# Mutating a nanobody against a tail assembly chaperone

The starting design was a 120-residue nanobody (VHH) set against a tail assembly chaperone.

Target sequence: MATRTATSKSPAAQAPDDKPFDFNLDAVKAEVESTPFRVHWNGRRFTFKHMQDLDSWELLAAADSGEANAVMGSLRLALGDEWEEFRKVPMPQYKLMPLFKAYQAHCGMDSGESSASSDS

Starting nanobody: QVQLQESGGGLVQAGGSLRLSCAASGSIFSLNNLGWYRQAPGKQRELLASITATDSTNYADSVKDRFTISRDNAKNTVYLQINSLKPEDTAVYYCNSEFGIGLLIIGDYWGQGTQVTVSS

Co-folded model of the target and the binder:
């Protein structure tokens, strides 16, 4: 009488919820493909997550202390595990602003097609 | 705290030109997206022109042949050149500065406006 019922599904925390809901946030997908932003700095490549993939709660928390802190927070979140290595080398101010502008441009112009400008 | 101050409005004859200026303080101006709006009495505020942090411009169809937006990051100033003015262009003109990271708008700032009056 050994039934295989129960099938020892250990992590109940992973079980789907089958109750009714008014909005399925899990089904929401980005309309634009998230292409990472790749930066050559200090002889190696660093990879920044696309801005639309950054944690909104962490960004808002950083922004609570102003625009400069939001910029710093976005870079830390974008680099993830690479952040500590990235910041070991001093960043001159004249490099920081162009870096952030290029990062914004990559994310704002990333439509899943060529990033080439369509200006005439 | 970001503050915006418009100037350059006034009374001008039809067919004339004005250059509107908007000086910003308290922001990382070069990272902001900038815009010019107008509002005539009894009408909704309408977007006329915008310029992104990466110098991409956009114009409302009603003004794209007559108006030119530009920015000078060294002076923290955005301009609107308004040519071939018509009495229908009579309105209060507002400058806007917007700072965002990815999809999040962190700051959205407005000036108090400058009056443009076009006489026939």
């Amino acid at each position: 009488m050994a039934t295989r019922t129960a099938t020892s599904k250990s992590p109940a925390a992973q079980a789907p919820d089958d109750k009714p809901f008014d909005f399925n946030l899990d089904a929401v997908k980005a309309e634009v493909e998230s292409t990472p932003f790749r930066v050559h700095w200090n002889g190696r490549r660093f990879t920044f997550k696309h801005m639309q993939d950054l944690d909104s709660w962490e960004l808002l928390a950083a922004a609570d202390s102003g625009e400069a802190n939001a910029v710093m927070g976005s870079l830390r979140l974008a680099l993830g595990d690479e952040w500590e290595e990235f910041r070991k080398v001093p960043m001159p101010q004249y490099k920081l602003m162009p870096l952030f502008k290029a990062y914004q441009a990559h994310c704002g112009m990333d439509s899943g097609e060529s990033s080439a400008s369509s200006d005439s | 705290q970001v503050q915006l101050q418009e100037s350059g409005g006034g009374l001008v004859q039809a067919g004339g030109s004005l250059r509107l200026s908007c000086a910003a303080s308290g922001s990382i101006f070069s990272l902001n997206n900038l815009g010019w709006y107008r509002q005539a009495p009894g009408k909704q505020r309408e977007l006329l022109a915008s310029i992104t942090a990466t110098d991409s411009t956009n114009y409302a169809d009603s003004v794209k042949d007559r108006f030119t937006i530009s920015r000078d990051n060294a002076k923290n100033t955005v301009y609107l050149q308004i040519n071939s003015l018509k009495p229908e262009d009579t309105a209060v003109y507002y400058c806007n500065s917007e700072f965002g990271i990815g999809l999040l708008i962190i700051g959205d700032y407005w000036g108090q406006g400058t009056q443009v009056t076009v006489s026939s």

Numbering runs sequentially along each chain, not by an antibody scheme. All structures and outcomes here are computational predictions, untested by experiment.

The nanobody sat on a largely helical surface. In CDR3, I101 lay among target M51, L59, A70, S74 and F100, while L103, L104 and I106 rested on target Q52, S56, L59, L60 and A63. Binder I28, F99 and Y109 converged on target E67. Binder L31 met target F100, the backbone of binder G100 hydrogen-bonded to target Q104, and T54 in CDR2 touched target A105.

Each candidate was built from, and compared with, the best design so far, called the reference.

## I101L/L103N

I101 occupied its mostly nonpolar pocket, and L103 leaned on target Q52. Upon I101L/L103N, the complex was predicted to form less readily. L101 kept only target S74 and F100, and N103 hardly reached Q52. New hydrogen bonds from binder S27 and N32 to target E67 apparently could not offset the lost packing, though either mutation could have been responsible.

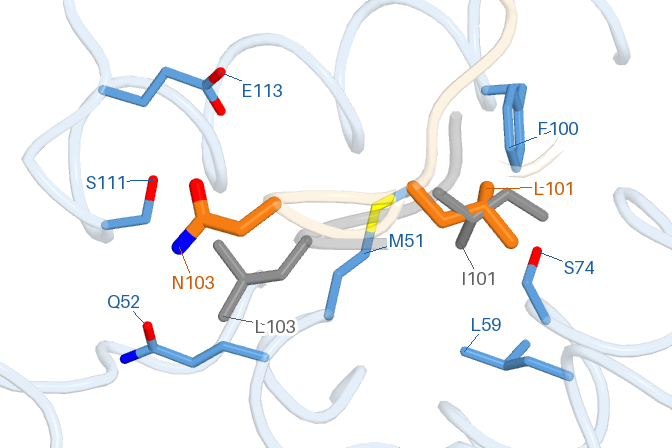
I101L/L103N near target M51, Q52, L59 and F100, with old side chains gray, new ones orange and target residues blue. These views use one predicted model apiece and draw its polar contacts as dashes; the text counts only contacts that most of the models share.

## I28L/N32H/A53F

I28 lay against target E67 and A68, with a backbone hydrogen bond to E67. N32 only grazed that glutamate, as A53 did target K101 and Q104. Per the model, the triple mutation probably enhanced recognition of the target, and it became the reference.

The pose shifted. L28 lost the backbone bond but added target M97, H32 hydrogen-bonded to E67, and F53 spread over target K101, Q104, M109 and D110. Binder T54 moved from target A105 to D110. A polar partner for the glutamate and a ring covering surface that alanine could not reach were both plausible gains.

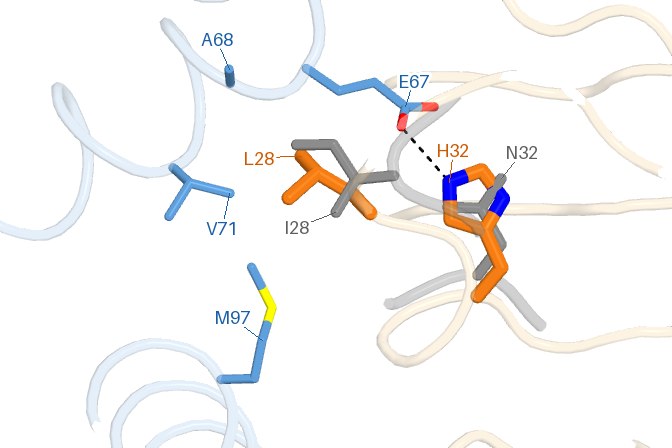
I28L and N32H beside target E67, A68, V71 and M97.

## L28I

L28 touched target E67, A68 and M97. Reverting it yielded a binder predicted to be equivalent to the reference, which kept leucine. I28 regained its backbone bond and gave up M97, while binder Y109 lost its hydrogen bond to E67. The preceding gain therefore probably came from N32H, A53F or both.

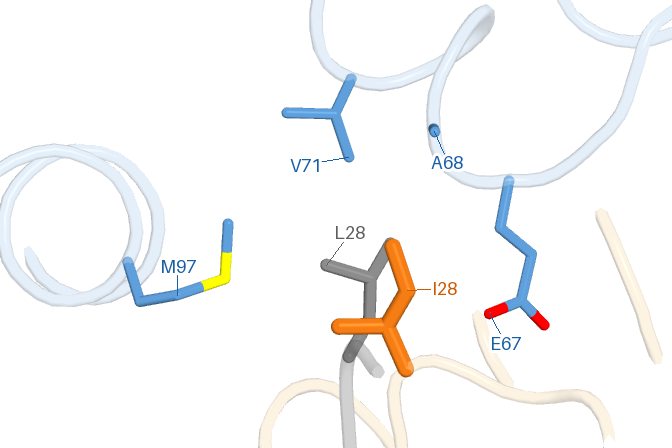
L28I beside target E67, A68, V71 and M97.

## I106V

I106 rested on target A63. Upon I106V, the modelled complex formed about as readily, and the reference stood. Valine touched target A63, E67 and A70, so a slightly smaller branched side chain seemed to serve equally well.

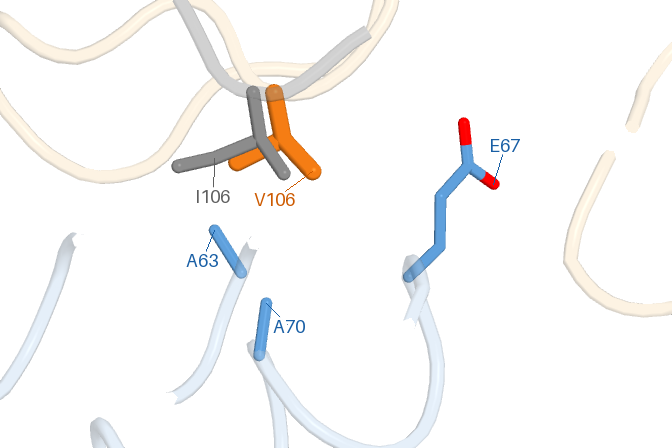
I106V with target A63, E67 and A70.

## S27V/L31R

S27 brushed target M97, while L31 packed against target M97, F100 and K101. Per the model, S27V/L31R probably impaired recognition severely. R31 made a salt bridge to target E67 but left F100 and K101, and V27 made little contact. The pose moved, costing binder L28 its packing on E67 and M97. The ion pair was likely a poor trade for nonpolar contact, although the valine's share was unknown.

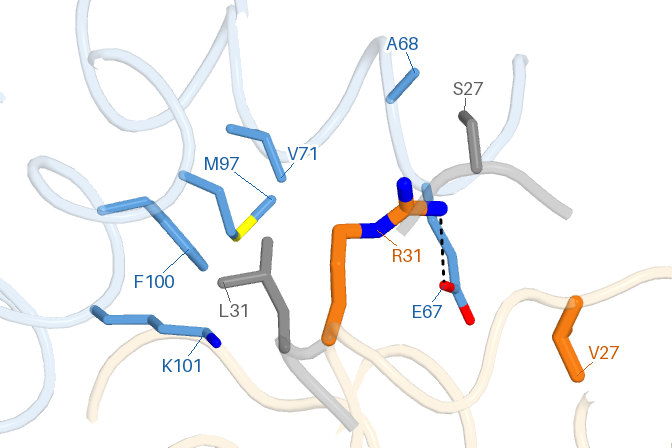
S27V/L31R near target E67, M97, F100 and K101.

## S30I/L31F/Y109K

S30 skimmed target M97 and K101, L31 sat on those two and F100, and Y109 hydrogen-bonded to target E67. The three mutations yielded a much looser binder in the prediction. I30 reached M97 and F31 lay on target L96 and F100, but K109 found no steady partner despite a charge complementary to E67. In the altered pose, binder F53 slid off target K101 and M109 toward M97 and F100. That rearrangement may have been the cost, but it could not be pinned on one mutation.

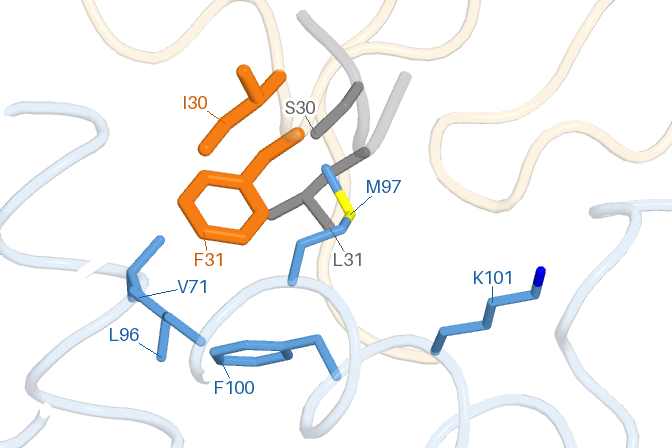
S30I and L31F near target L96, M97, F100 and K101.

## L104F

L104 covered target L59 and L60. Upon L104F, the complex was computed to form about as readily, so leucine stayed. The ring kept both partners and added target S56, while binder I101 lost target M51. This patch apparently accepted a larger hydrophobic residue without rewarding it.

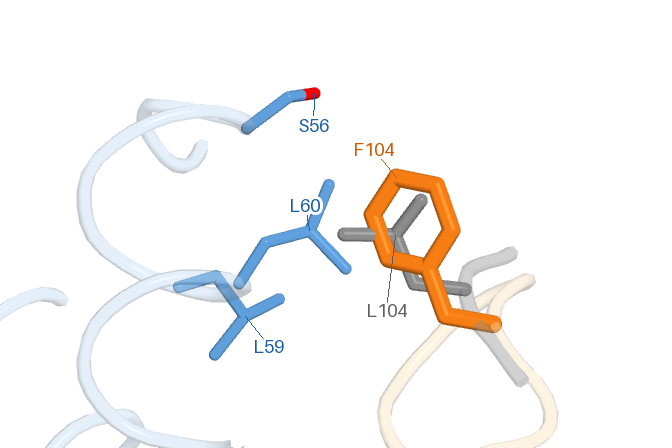
L104F against target S56, L59 and L60.

## F99V/I101T

F99 packed against target E67, V71 and F100, with I101 in its pocket nearby. Per the model, F99V/I101T probably impaired recognition greatly. V99 retained only E67, T101 only F100, and the pose changed. Shrinking both side chains, and making one polar, presumably left the hydrophobic center of the interface underfilled.

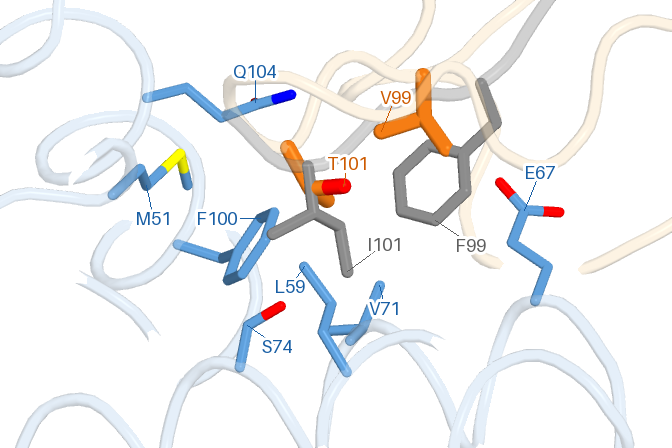
F99V/I101T among target M51, L59, E67, V71 and F100.

## S30G/G100L

S30 made only glancing contact with target M97 and K101, and G100 bonded to target Q104 through its backbone. This pair yielded a predicted tighter binder and became the reference. L100 kept the same bond and G30 barely met K101, so the contacts did not explain the gain. Changed loop flexibility was one possibility.

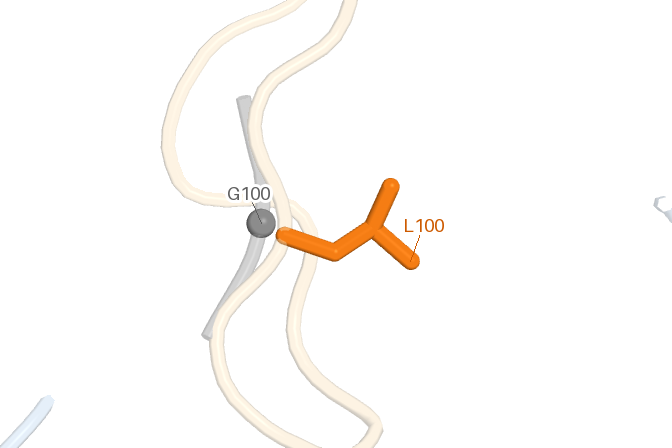
G100L, with no target residue close enough to be drawn.

## T52S/F53H/G102W

T52 touched target D110, F53 covered target K101, Q104, A105, M109 and D110, and G102 was barely in contact with target M51 and M109. Upon the triple mutation, the modelled complex formed less readily. S52 drew away from D110, and H53 kept only Q104, now with a hydrogen bond. W102 gained broad contact with target V32, H50, M51, Q52, C107 and M109. Either that did not repay the losses in CDR2, or replacing glycine carried its own cost.

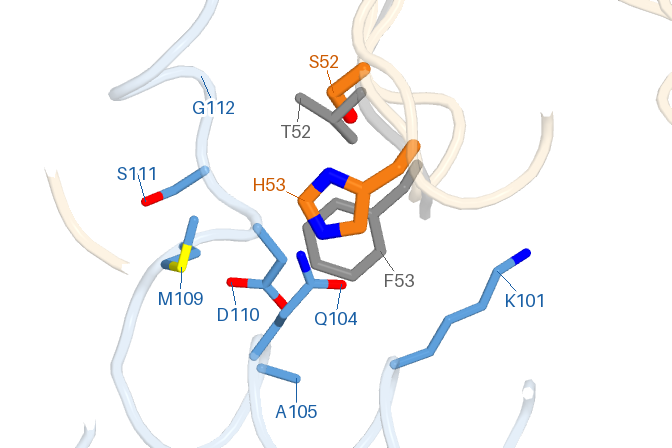
T52S and F53H near target K101, Q104, A105, M109 and D110.

## T52L/N58K

T52 sat on target D110, and N58 hydrogen-bonded to the backbone of target G112. Per the model, T52L/N58K probably left recognition intact, and the reference was retained. L52 touched D110 and target S111, while K58 had no stable contact. The bond to this loop may have been dispensable, or the added packing may have balanced its loss.

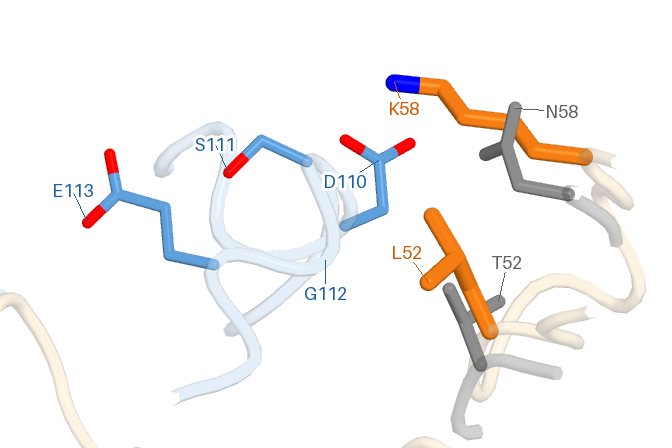
T52L/N58K along target D110, S111, G112 and E113.

## I101Y/G107K

I101 contacted target M51, L59, A70, S74 and F100, whereas G107 scarcely touched target E67. These mutations yielded a far looser predicted binder. Y101 hydrogen-bonded to the backbones of target L59 and A70 and reached A63, but abandoned M51, S74 and F100. K107 only brushed A63. As the pose shifted, binder F99 lost target V71 and F100, and binder L104 lost target L59. Tyrosine probably fitted the pocket poorly, though removing the glycine could also have distorted CDR3.

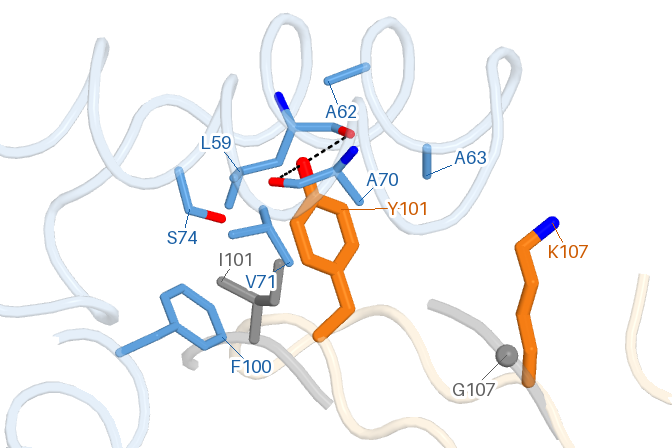
I101Y/G107K near target L59, A63, A70 and F100.

## L28F/I101W

L28 lay on target E67 and A68, and I101 was in its usual pocket. Upon L28F/I101W, the complex was predicted to form much less readily. F28 added target V71 and M97, W101 exchanged target A70 for L54, and binder F53 lost target M109. Contacts remained plentiful and did not readily account for the drop, but the indole may have been too bulky for the pocket.

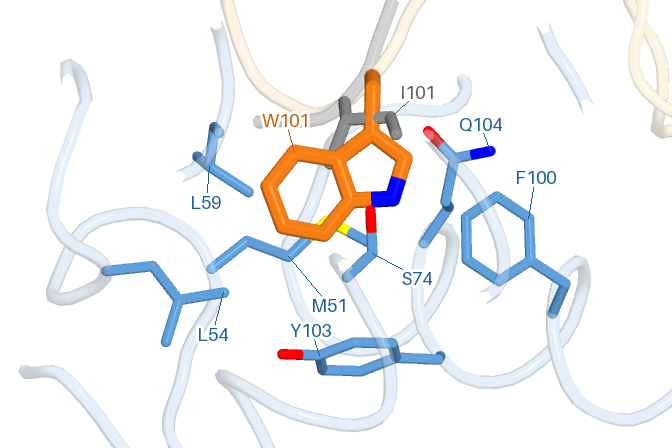
I101W among target M51, L54, L59, S74 and F100.

## L100N

L100 held target Q104 by a backbone hydrogen bond. Per the model, L100N probably left recognition unchanged, and it was not carried forward. Asparagine preserved the bond, as expected for an interaction that does not use the side chain.

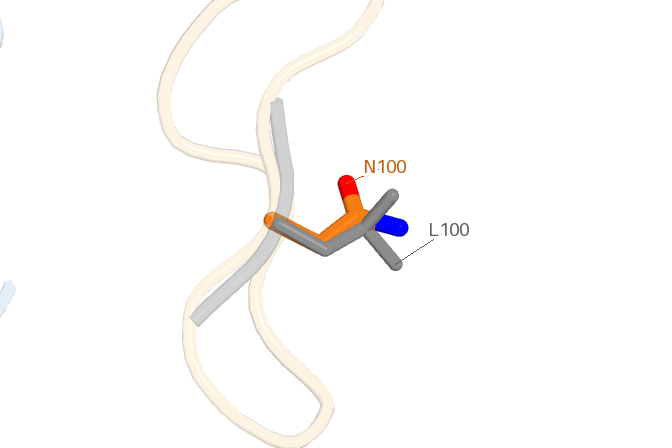
L100N, with no target residue near enough to be shown.

## L28F/L31F/L100F

L28 touched target E67 and A68, L31 touched target M97, F100 and K101, and L100 bonded to target Q104. Three phenylalanines yielded a binder computed to be on a par with the reference, which stayed. F28 added target V71 and M97. F31 added V71 and Q104, including a backbone bond to the latter, and F100 of the binder picked up target M109.

The extra contact brought no evident benefit. Tolerance of L28F and L31F here did, however, point suspicion at their earlier companions, I101W and S30I/Y109K.

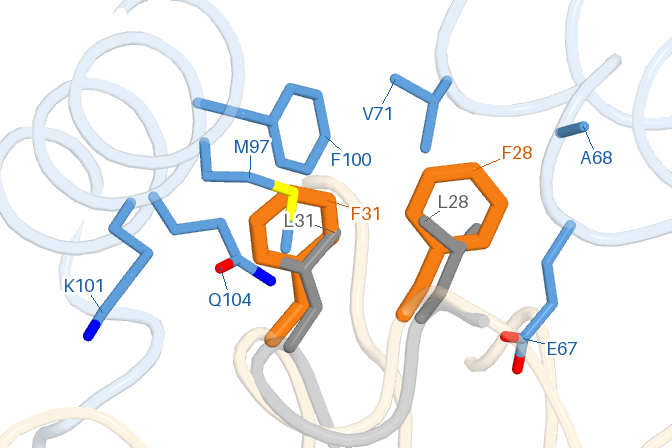
L28F and L31F beside target E67, V71, M97, F100 and Q104.

## L31I

L31 lay across target M97, F100 and K101. Upon L31I, the predicted complex formed about as readily, and leucine was kept. Isoleucine released M97, held the other two and made a backbone bond to target Q104. Nonpolar character seemed to matter more here than exact shape.

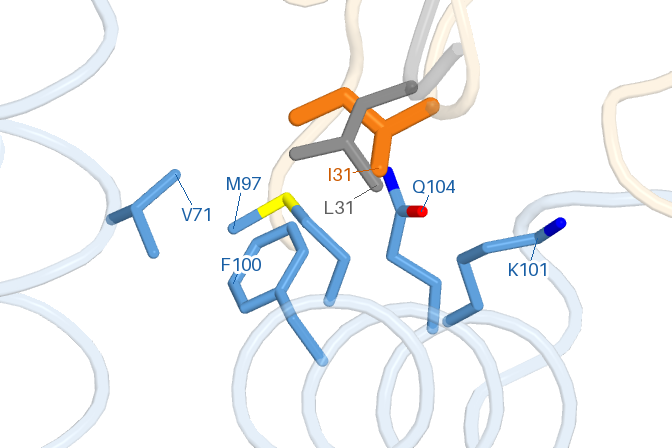
L31I near target M97, F100, K101 and Q104.

## L100R

L100 engaged target Q104 through its main chain. Per the model, L100R probably left recognition intact, and the reference was unchanged. The same bond persisted, suggesting that even a long, charged side chain had room here.

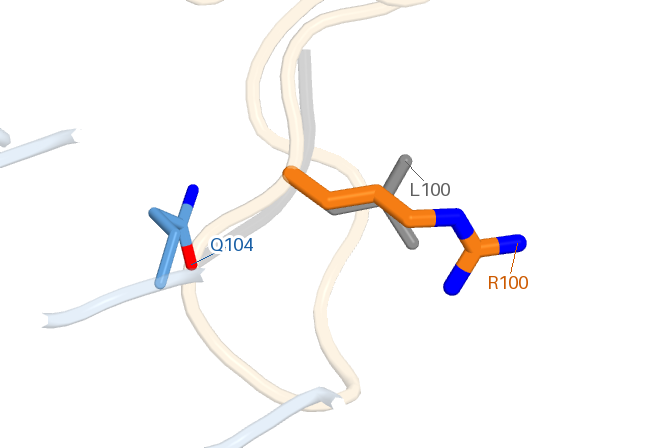
L100R with target Q104.

## S56I

Binder S56 lightly touched target D110, S111 and G112. S56I yielded a binder predicted to be tighter, and it became the reference. Although the gain belonged to this single mutation, isoleucine merely grazed D110, so direct contact offered no explanation. It may have steadied CDR2.

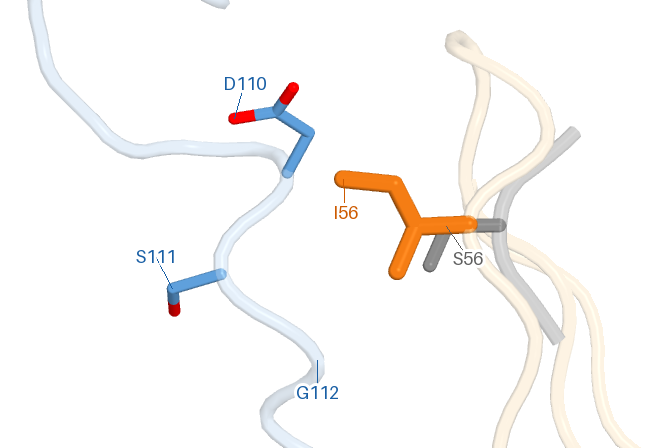
S56I beside target D110, S111 and G112.

## L100V/L103I/Y109L

L100 bonded to target Q104 and now also touched target M109, L103 rested on target Q52, and Y109 both packed against and hydrogen-bonded to target E67. Upon the triple mutation, the modelled complex formed far less readily. V100 kept only its backbone bond, and neither I103 nor L109 held a steady contact. Binder L31 lost target Q104, and binder N33 lost its bond to the backbone of target M109. Given the earlier tolerance at position 100, the other two mutations were likelier causes, though none was tested alone.

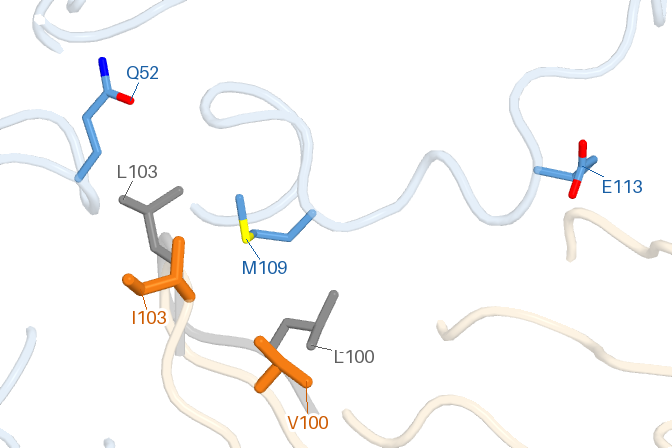
L100V and L103I near target Q52, M109 and E113.

## The final design and what the target wants

The best design carried I28L/S30G/N32H/A53F/S56I/G100L. It was predicted to be far better than the start, with a confidently modelled interface.

Final nanobody: QVQLQESGGGLVQAGGSLRLSCAASGSLFGLHNLGWYRQAPGKQRELLASITFTDITNYADSVKDRFTISRDNAKNTVYLQINSLKPEDTAVYYCNSEFLIGLLIIGDYWGQGTQVTVSS

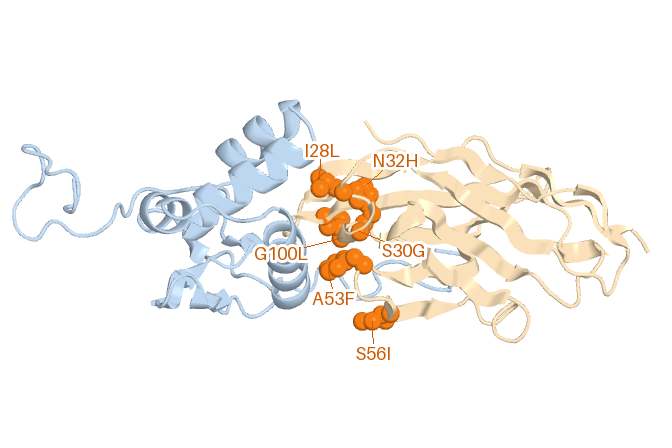
The final complex, with the target pale blue, the binder pale orange and side chains that differ from the start as orange spheres.

The predictions favored a closely fitted hydrophobic center, with binder I101 among target M51, L59, A70, S74 and F100, and binder F99 on target V71 and F100. Every candidate that replaced I101 with leucine, threonine, tyrosine or tryptophan fared worse, although each carried a second mutation. Around this center, nonpolar residues of varied size served at binder positions 28, 31, 104 and 106.

At target E67, the favored designs placed neutral hydrogen-bonding partners, binder H32 and Y109. Both candidates lacking the tyrosine fell sharply, yet its hydrogen bond alone could be lost without penalty. On the other flank they kept binder F53 across target K101, Q104, A105, M109 and D110. Binder position 100 supplied a backbone bond to target Q104 and accepted very different side chains. Binder I56, and G30 together with L100, were favored for reasons the contacts did not reveal.

The predictions argued against shrinking or overfilling the center, and against trading packing for a salt bridge or hydrogen bond. They also counselled caution in replacing binder L103, on target Q52, or the CDR3 glycines at 102 and 107, all of which changed only in combinations that fared worse.